# Side-chain changes in a nanobody designed against a Mesorhizobium repressor-like protein

The target was the Tetracyclin repressor-like C-terminal domain-containing protein from an unclassified *Mesorhizobium*.

Target sequence: MELARINRSNSYSSAAWSRAIESCIKEAQVDGSIRKDIHPQTIASFLLNAWEGTVMRGKVDKDRTAFAAFEKVVFTTLS

Starting nanobody, the initial template (both chains numbered sequentially): QVQLVESGGGLVQAGGSLRLSCAASGSISDINRRGWYRQAPGKQRELVATINTNGYIDYADSVKGRFTISRDNAKNTVYLQMNSLKPEDTAVYYCRHISYGFSGSSSYWGQGTQVTVSS

Folding the sequences together gives this model.
Amino acid sequence: MELARINRSNSYSSAAWSRAIESCIKEAQVDGSIRKDIHPQTIASFLLNAWEGTVMRGKVDKDRTAFAAFEKVVFTTLS
Amino acid sequence: QVQLVESGGGLVQAGGSLRLSCAASGSISDINRRGWYRQAPGKQRELVATINTNGYIDYADSVKGRFTISRDNAKNTVYLQMNSLKPEDTAVYYCRHISYGFSGSSSYWGQGTQVTVSS
Repeated sequence: MELARINRSNSYSSAAWSRAIESCIKEAQVDGSIRKDIHPQTIASFLLNAWEGTVMRGKVDKDRTAFAAFEKVVFTTLS
Repeated sequence: QVQLVESGGGLVQAGGSLRLSCAASGSISDINRRGWYRQAPGKQRELVATINTNGYIDYADSVKGRFTISRDNAKNTVYLQMNSLKPEDTAVYYCRHISYGFSGSSSYWGQGTQVTVSS
């Protein structure tokens, strides 16, 4: 019961995060805040995976190095 | 902080050309995007053209083939060459500079320069 609930909660959270990111990306592309030549769904999938890895590394390393790398790569790619 | 100075607007006859300039000063981040937006009376501000640090360019469909955006990195200046101007291009043109950072993006706007295209 608890493991199944936890697994469903994590799955729904990930899907909700992906849809929210995709919506934000679409709005930013219309506004001209980020480049338009990368599909919003592709960007959302990448960001979710990269963010999870960044958070995990930050917990292990106890510093901001992974977050700085995430920021640099994301803005270089999407701007 | 980023400060923007626009220039090059004015009155021109249909079919004519103008070149807008947007010079930036202050703390210019490595990763940024700069572009032009325009607002005609009674209308919402609309995107015209943008260029990012990597040289990727987007144009509004209404200006493709007539307008060209370019950047001079040495002068921290972005230009909009506007050719084959139409009365429909009449608007106040605003330069926008976007800096990207961990806390999100920050937008900076120029004061606007009037472009008027007469028949």

All structures were computer models, and the effects on binding were predicted from them rather than measured.

## 1. D58G/Y100D/F102W

In the binder, D58 of CDR2 lay against target K36. In CDR3, Y100 hydrogen-bonded to the backbone of target S33 and rested on F75 and S79, while F102 contacted target E71 through both packing and a backbone hydrogen bond. The variant was strongly disfavored by the calculation and could not be placed reliably. Aspartate probably suited the surface of F75 poorly, although any of the changes could have contributed.

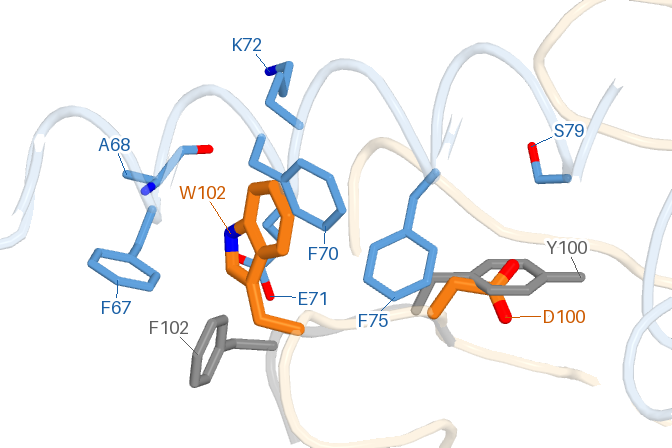
F102W and Y100D overlaid on the template's pose near target E71, F75 and S79, with old side chains gray, new ones orange and target residues blue. Throughout, dashed lines are the polar contacts of just the one model drawn; only those that persist from model to model count as bonds in the text.

## 2. R96S

Binder R96, in CDR3, formed a salt bridge with target D31 and a hydrogen bond to its backbone. Serine here was predicted to impair binding severely, and no dependable pose emerged. Since this was the only change, the arginine itself appeared important, presumably because serine has neither its reach nor its charge.

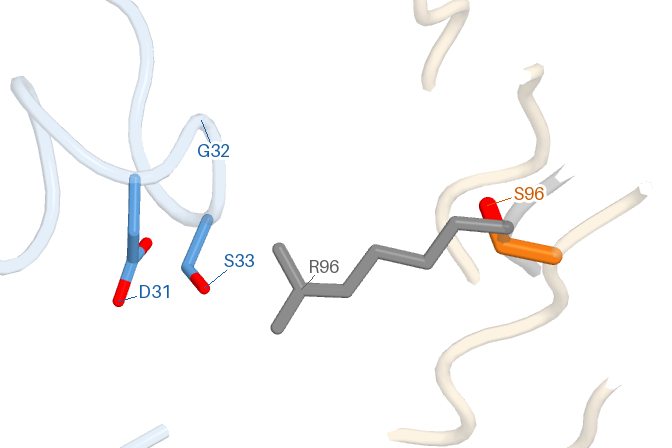
R96S beside target D31, G32 and S33.

## 3. D58S/I98E/S103T

Binder D58 contacted target K36, while in CDR3, I98 lay against target S33 and S103 grazed E71. The calculation heavily disfavored the combination and left its position on the target uncertain. Glutamate at 98 may have been repelled by nearby target D31, but the loss of the binder's aspartate beside K36 was another possible cause.

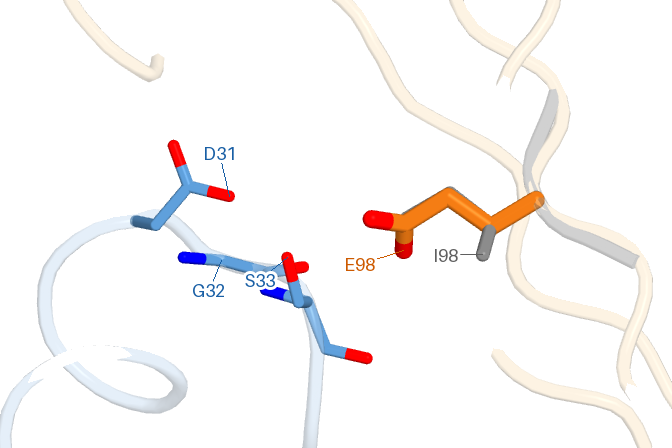
I98E overlaid on the template's pose near target D31, G32 and S33.

## 4. D30G/I31L/R33Q

In CDR1, D30 had no consistent partner, I31 nestled against target K72, F75 and T76, and R33 contacted target I34 and hydrogen-bonded to the backbone of S79. Together these changes were predicted to impair binding greatly. With no trustworthy pose, the cause remained open: leucine branches differently from isoleucine, glutamine is shorter than arginine and uncharged, and glycine may have loosened the loop.

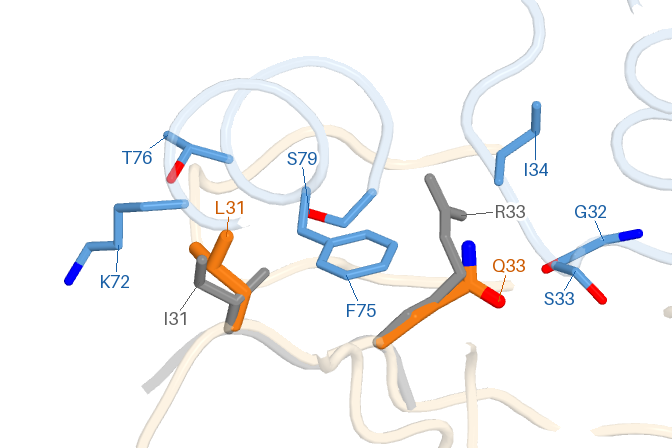
I31L and R33Q overlaid on the template's pose near target I34, K72, F75, T76 and S79.

## 5. G101R/F102W/G104I

Within CDR3, G101 brushed target E71 and F75, F102 lay against E71, and G104 only skimmed F75. Predicted binding was essentially unchanged, and the template was kept.

Binder W102 retained the backbone hydrogen bond and packing with target E71 and also reached W51 and F70. However, R101 remained peripheral, I104 found no stable partner, and binder R33 lost contact with target I34. Gains and losses may have cancelled.

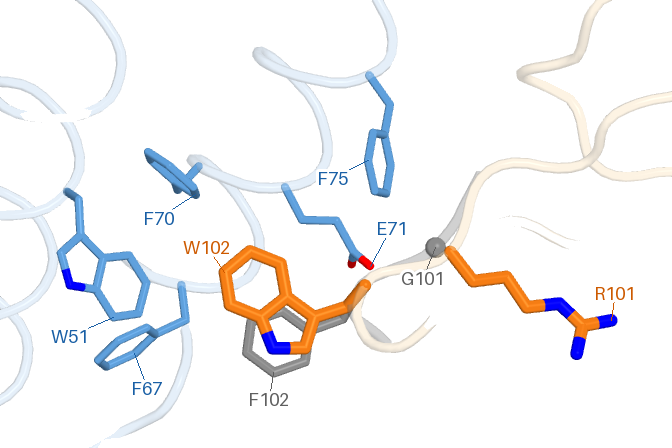
F102W and G101R among target W51, F67, F70, E71 and F75.

## 6. Y56L/F102S

Binder Y56, in CDR2, rested on target R35, and F102 packed against and hydrogen-bonded to target E71. The pair was predicted to improve binding and became the template.

L56 still lay against target R35, as an aliphatic side chain can along the hydrocarbon stem of arginine. S102 kept only slight contact with target E71, and binder N54 lost its hydrogen bond to the backbone of target T76. These contacts did not explain the gain.

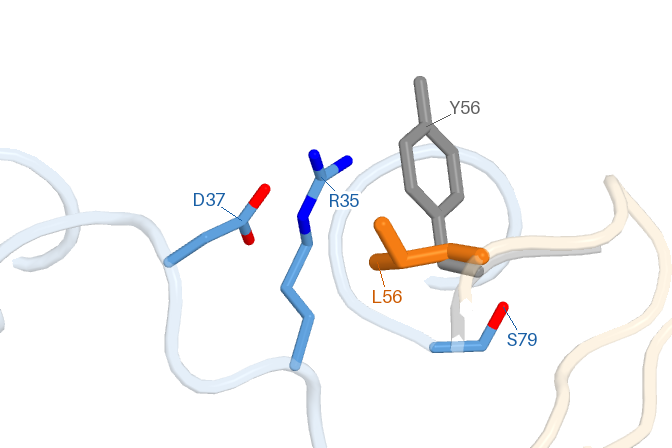
Y56L beside target R35, D37 and S79.

## 7. R96K/S102L

Binder R96 held target D31 by its side chain and backbone, whereas S102 hardly reached target E71. This variant was disfavored by the calculation and was not carried forward.

K96 made only marginal contact with target D31 and S33, and L102 had no regular partner. Read alongside R96S, this suggested that positive charge alone was insufficient: arginine's longer, forked side chain can engage a carboxylate and a backbone carbonyl together. A contribution from S102L could not be excluded.

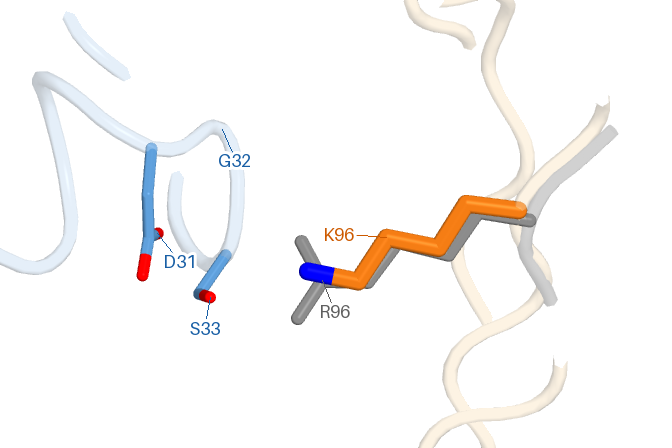
R96K beside target D31, G32 and S33.

## 8. S102L/G104W/S105L

In the template's CDR3, S102 and G104 made glancing contact with target E71 and F75, respectively, and S105 had no lasting contact. The calculation favored the three changes, which were all carried forward.

W104 now packed against target F75, while L102 and L105 only brushed target E71 and S33. Binder R96 also gained a hydrogen bond to target S33. Covering an exposed phenylalanine with a broad indole ring was a plausible source of the gain, though G104W was not tested alone.

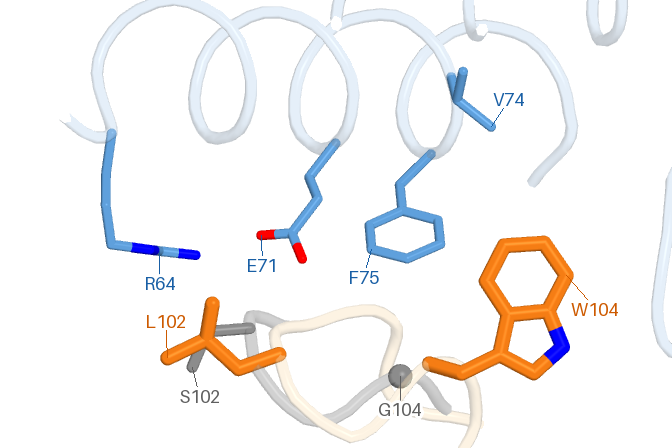
G104W and S102L near target R64, E71, V74 and F75.

## 9. L56Y

This change restored the original tyrosine in CDR2, where L56 lay against target R35. It made little difference to predicted binding, so the template kept leucine.

Y56 contacted target D37 instead, and binder L102 settled against target F67, F70 and E71. Position 56 evidently accepted either side chain, which hinted that the gain in variant 6 owed more to F102S, although the surrounding sequence had since changed.

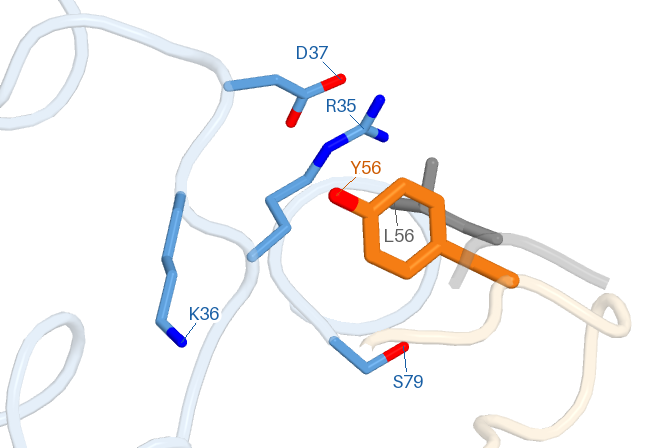
L56Y near target R35, K36, D37 and S79.

## 10. I98V

Binder I98 rested on target S33, and valine shortened it by one carbon. The change was predicted to improve binding and entered the template.

V98 preserved the contact with target S33, while binder W104 extended its packing to target I25 and L78. The benefit was probably indirect, with the smaller branched residue letting CDR3 seat the tryptophan more fully on the hydrophobic helical surface.

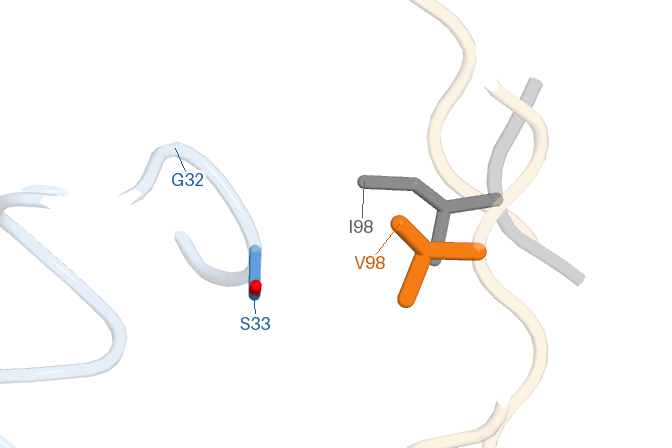
I98V beside target G32 and S33.

## 11. D58G/Y100L

In the current template, binder D58 formed a salt bridge with target K36, and Y100 still bonded to the backbone of target S33 while covering F75 and S79. Replacing both was predicted to impair binding sharply, and the model gave no reliable arrangement. Glycine cannot pair with lysine, and leucine lacks tyrosine's ring and hydroxyl, so either loss could have been responsible.

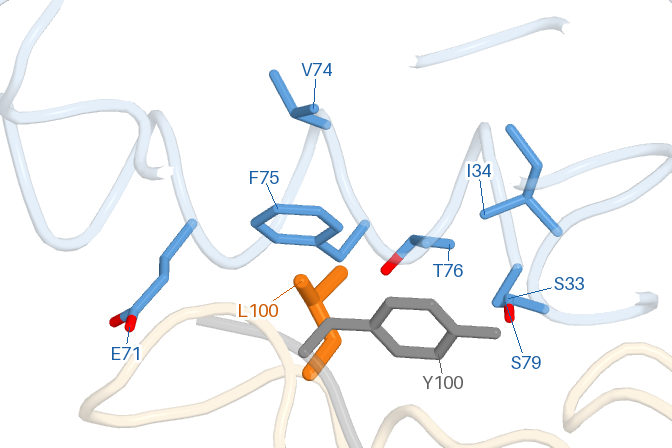
Y100L overlaid on the template's pose near target S33, I34, F75 and S79.

## 12. T50V/Y100F

Binder T50, in CDR2, lightly touched target G32, and Y100 bridged target S33, F75 and S79. Each change removed a hydroxyl while largely preserving shape. The variant was strongly disfavored by the calculation, with no convincing pose. Loss of the tyrosine's hydrogen bond to target S33 was the likelier explanation, although T50V could have disturbed the binder itself.

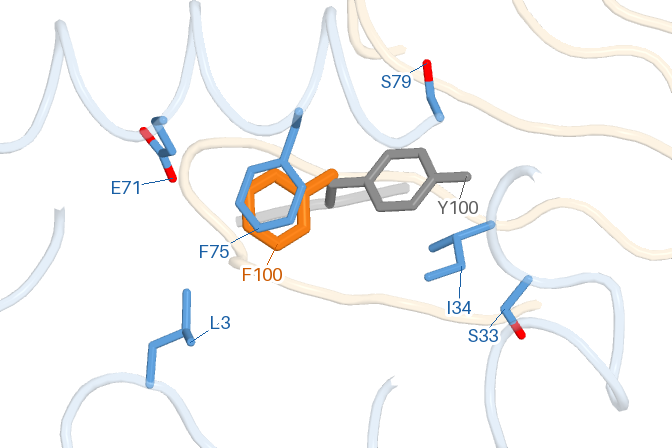
Y100F overlaid on the template's pose near target S33, I34, F75 and S79.

## 13. I31Y/W104D

Binder I31 sat against target K72, F75 and T76, and W104 covered target M1, I25, F75 and L78. A large impairment of binding was predicted for this pair.

Y31 retained only target T76, and D104 made no persistent contact. Binder V98 lost target S33, while binder R33 gained contact with target R35. A small, charged aspartate was probably a poor substitute on this hydrophobic patch, and tyrosine may have been too bulky at 31.

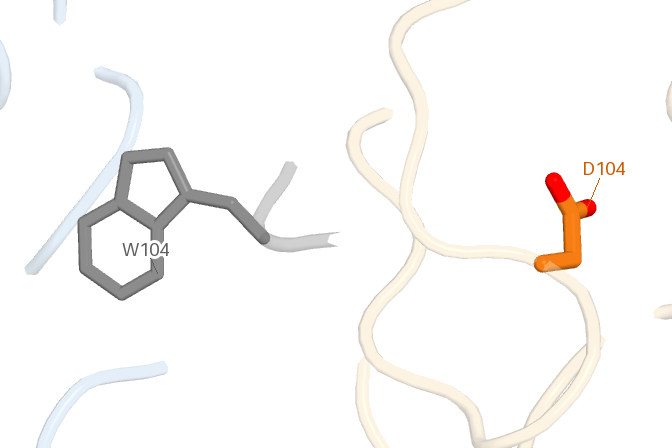
W104D, with the template laid onto the variant's pose and no target residue close enough to be drawn.

## 14. R33S/L102I

Binder R33 hydrogen-bonded to the backbone of target S79, and the backbone of L102 bonded to target E71. The calculation disfavored this variant by a wide margin and did not settle on a credible pose. Serine was probably too short to replace the arginine. Position 102 had accommodated varied side chains, which pointed toward R33S, but isoleucine's branching near the backbone might also have altered CDR3.

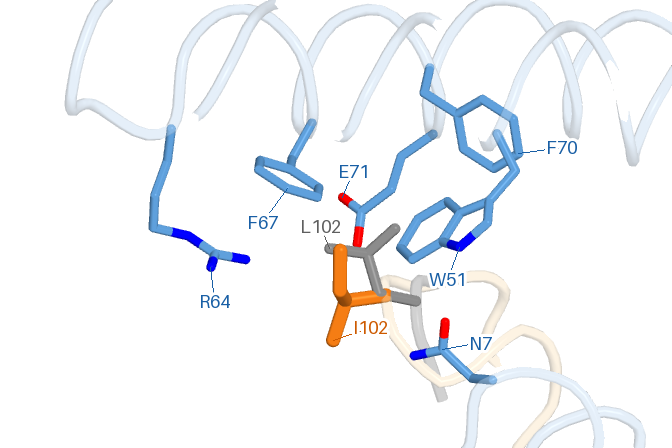
L102I near target W51, F67, F70 and E71.

## 15. L56Y/L102F/W104G

These changes restored starting residues where binder L56 touched target R35, L102 hydrogen-bonded to E71, and W104 covered M1, I25, F75 and L78. They were predicted to impair binding substantially.

Y56 contacted target R35 and D37, and F102 kept the backbone bond while packing against target L3 and E71. G104, however, merely grazed target M1. Binder R33 gained contacts with target S33 and I34, and V98 lost target S33. Because L56Y alone had been neutral, the uncovered hydrophobic patch was a likely cause, perhaps compounded by the return of F102.

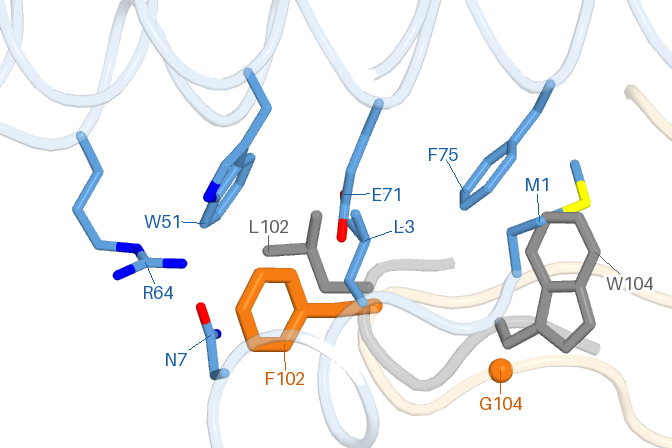
L102F and W104G near target M1, L3, E71 and F75.

## 16. R96E/S103N/W104Y

Binder R96 engaged target D31 and S33, S103 had no consistent partner, and W104 lay across the patch around target F75. The combination was heavily disfavored by the calculation, and its placement was unresolved. Glutamate at 96 would face the like charge of target D31, which could suffice to explain the result. The variant therefore said little about tyrosine at 104.

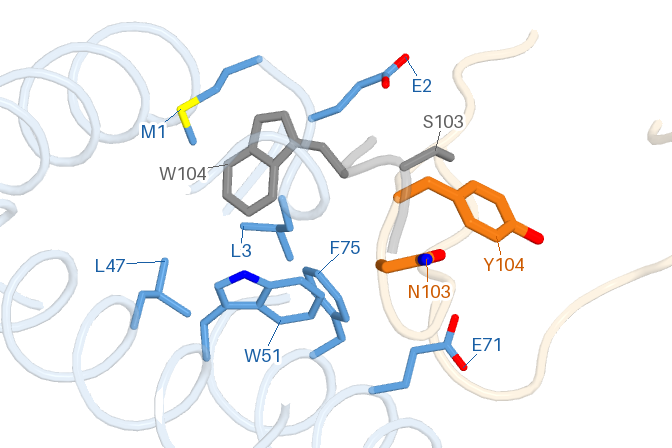
W104Y and S103N overlaid on the template's pose near target M1, L3, E71 and F75.

## 17. I31T/D58E/Y100W

Binder I31 contacted target K72, F75 and T76, D58 paired with target K36, and Y100 hydrogen-bonded to target S33 while resting on F75 and S79. The variant was predicted to impair binding markedly, and the template was retained.

T31 kept only target F75. E58 traded the salt bridge for a hydrogen bond to the backbone of target K36 and approached the like-charged D37. W100 packed against target I34, F75 and L78 but lacked the bond to S33. Binder W104 lost target I25 and L78, V98 lost target S33, and R33 gained target R35. The larger ring at 100 may have displaced W104, although each change sacrificed an interaction.

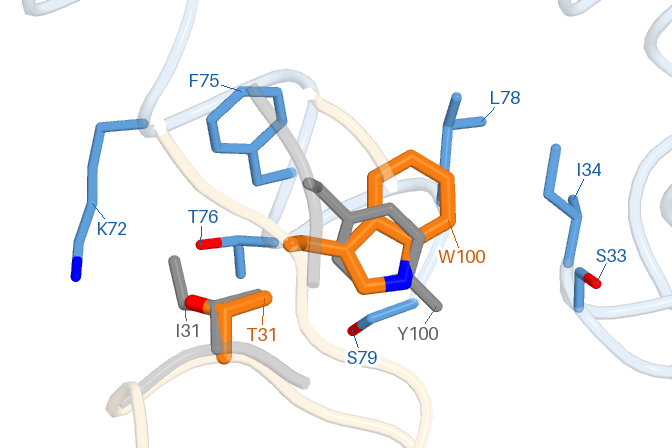
Y100W and I31T among target S33, I34, K72, F75, T76, L78 and S79.

## The final design and what the predictions favored

The best design was variant 10, which differed from the start by Y56L/I98V/F102L/G104W/S105L. It was predicted to improve binding greatly over the starting nanobody, with moderate confidence in the modelled interface.

Final sequence: QVQLVESGGGLVQAGGSLRLSCAASGSISDINRRGWYRQAPGKQRELVATINTNGLIDYADSVKGRFTISRDNAKNTVYLQMNSLKPEDTAVYYCRHVSYGLSWLSSYWGQGTQVTVSS

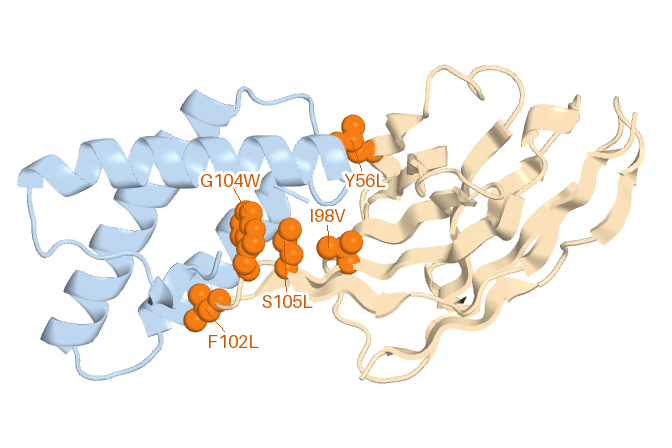
The whole final complex, with the target pale blue, the binder pale orange and side chains that differ from the start as orange spheres.

Along the target's D31–K36 stretch, the predictions favored precisely placed polar groups: binder R96 against D31 and S33, Y100 bonded to the S33 backbone, and D58 paired with K36. Binder Y37 also bonded to the D31 backbone, R33 and N52 to the backbone of target S79, and D30 formed a salt bridge with target K72. Y37 and N52 were never varied.

Around target F75, they favored hydrophobic cover from binder I31, Y100 and W104, with the compact V98 apparently helping the tryptophan reach target I25 and L78. Binder position 56 accepted leucine or tyrosine, and position 102 tolerated several side chains.

The calculations argued against shortening R96, placing acidic residues near target D31 or on the hydrophobic patch, and replacing binder I31, R33, D58, Y100 or W104. Of these warnings, only the one for R96 rested on an isolated change.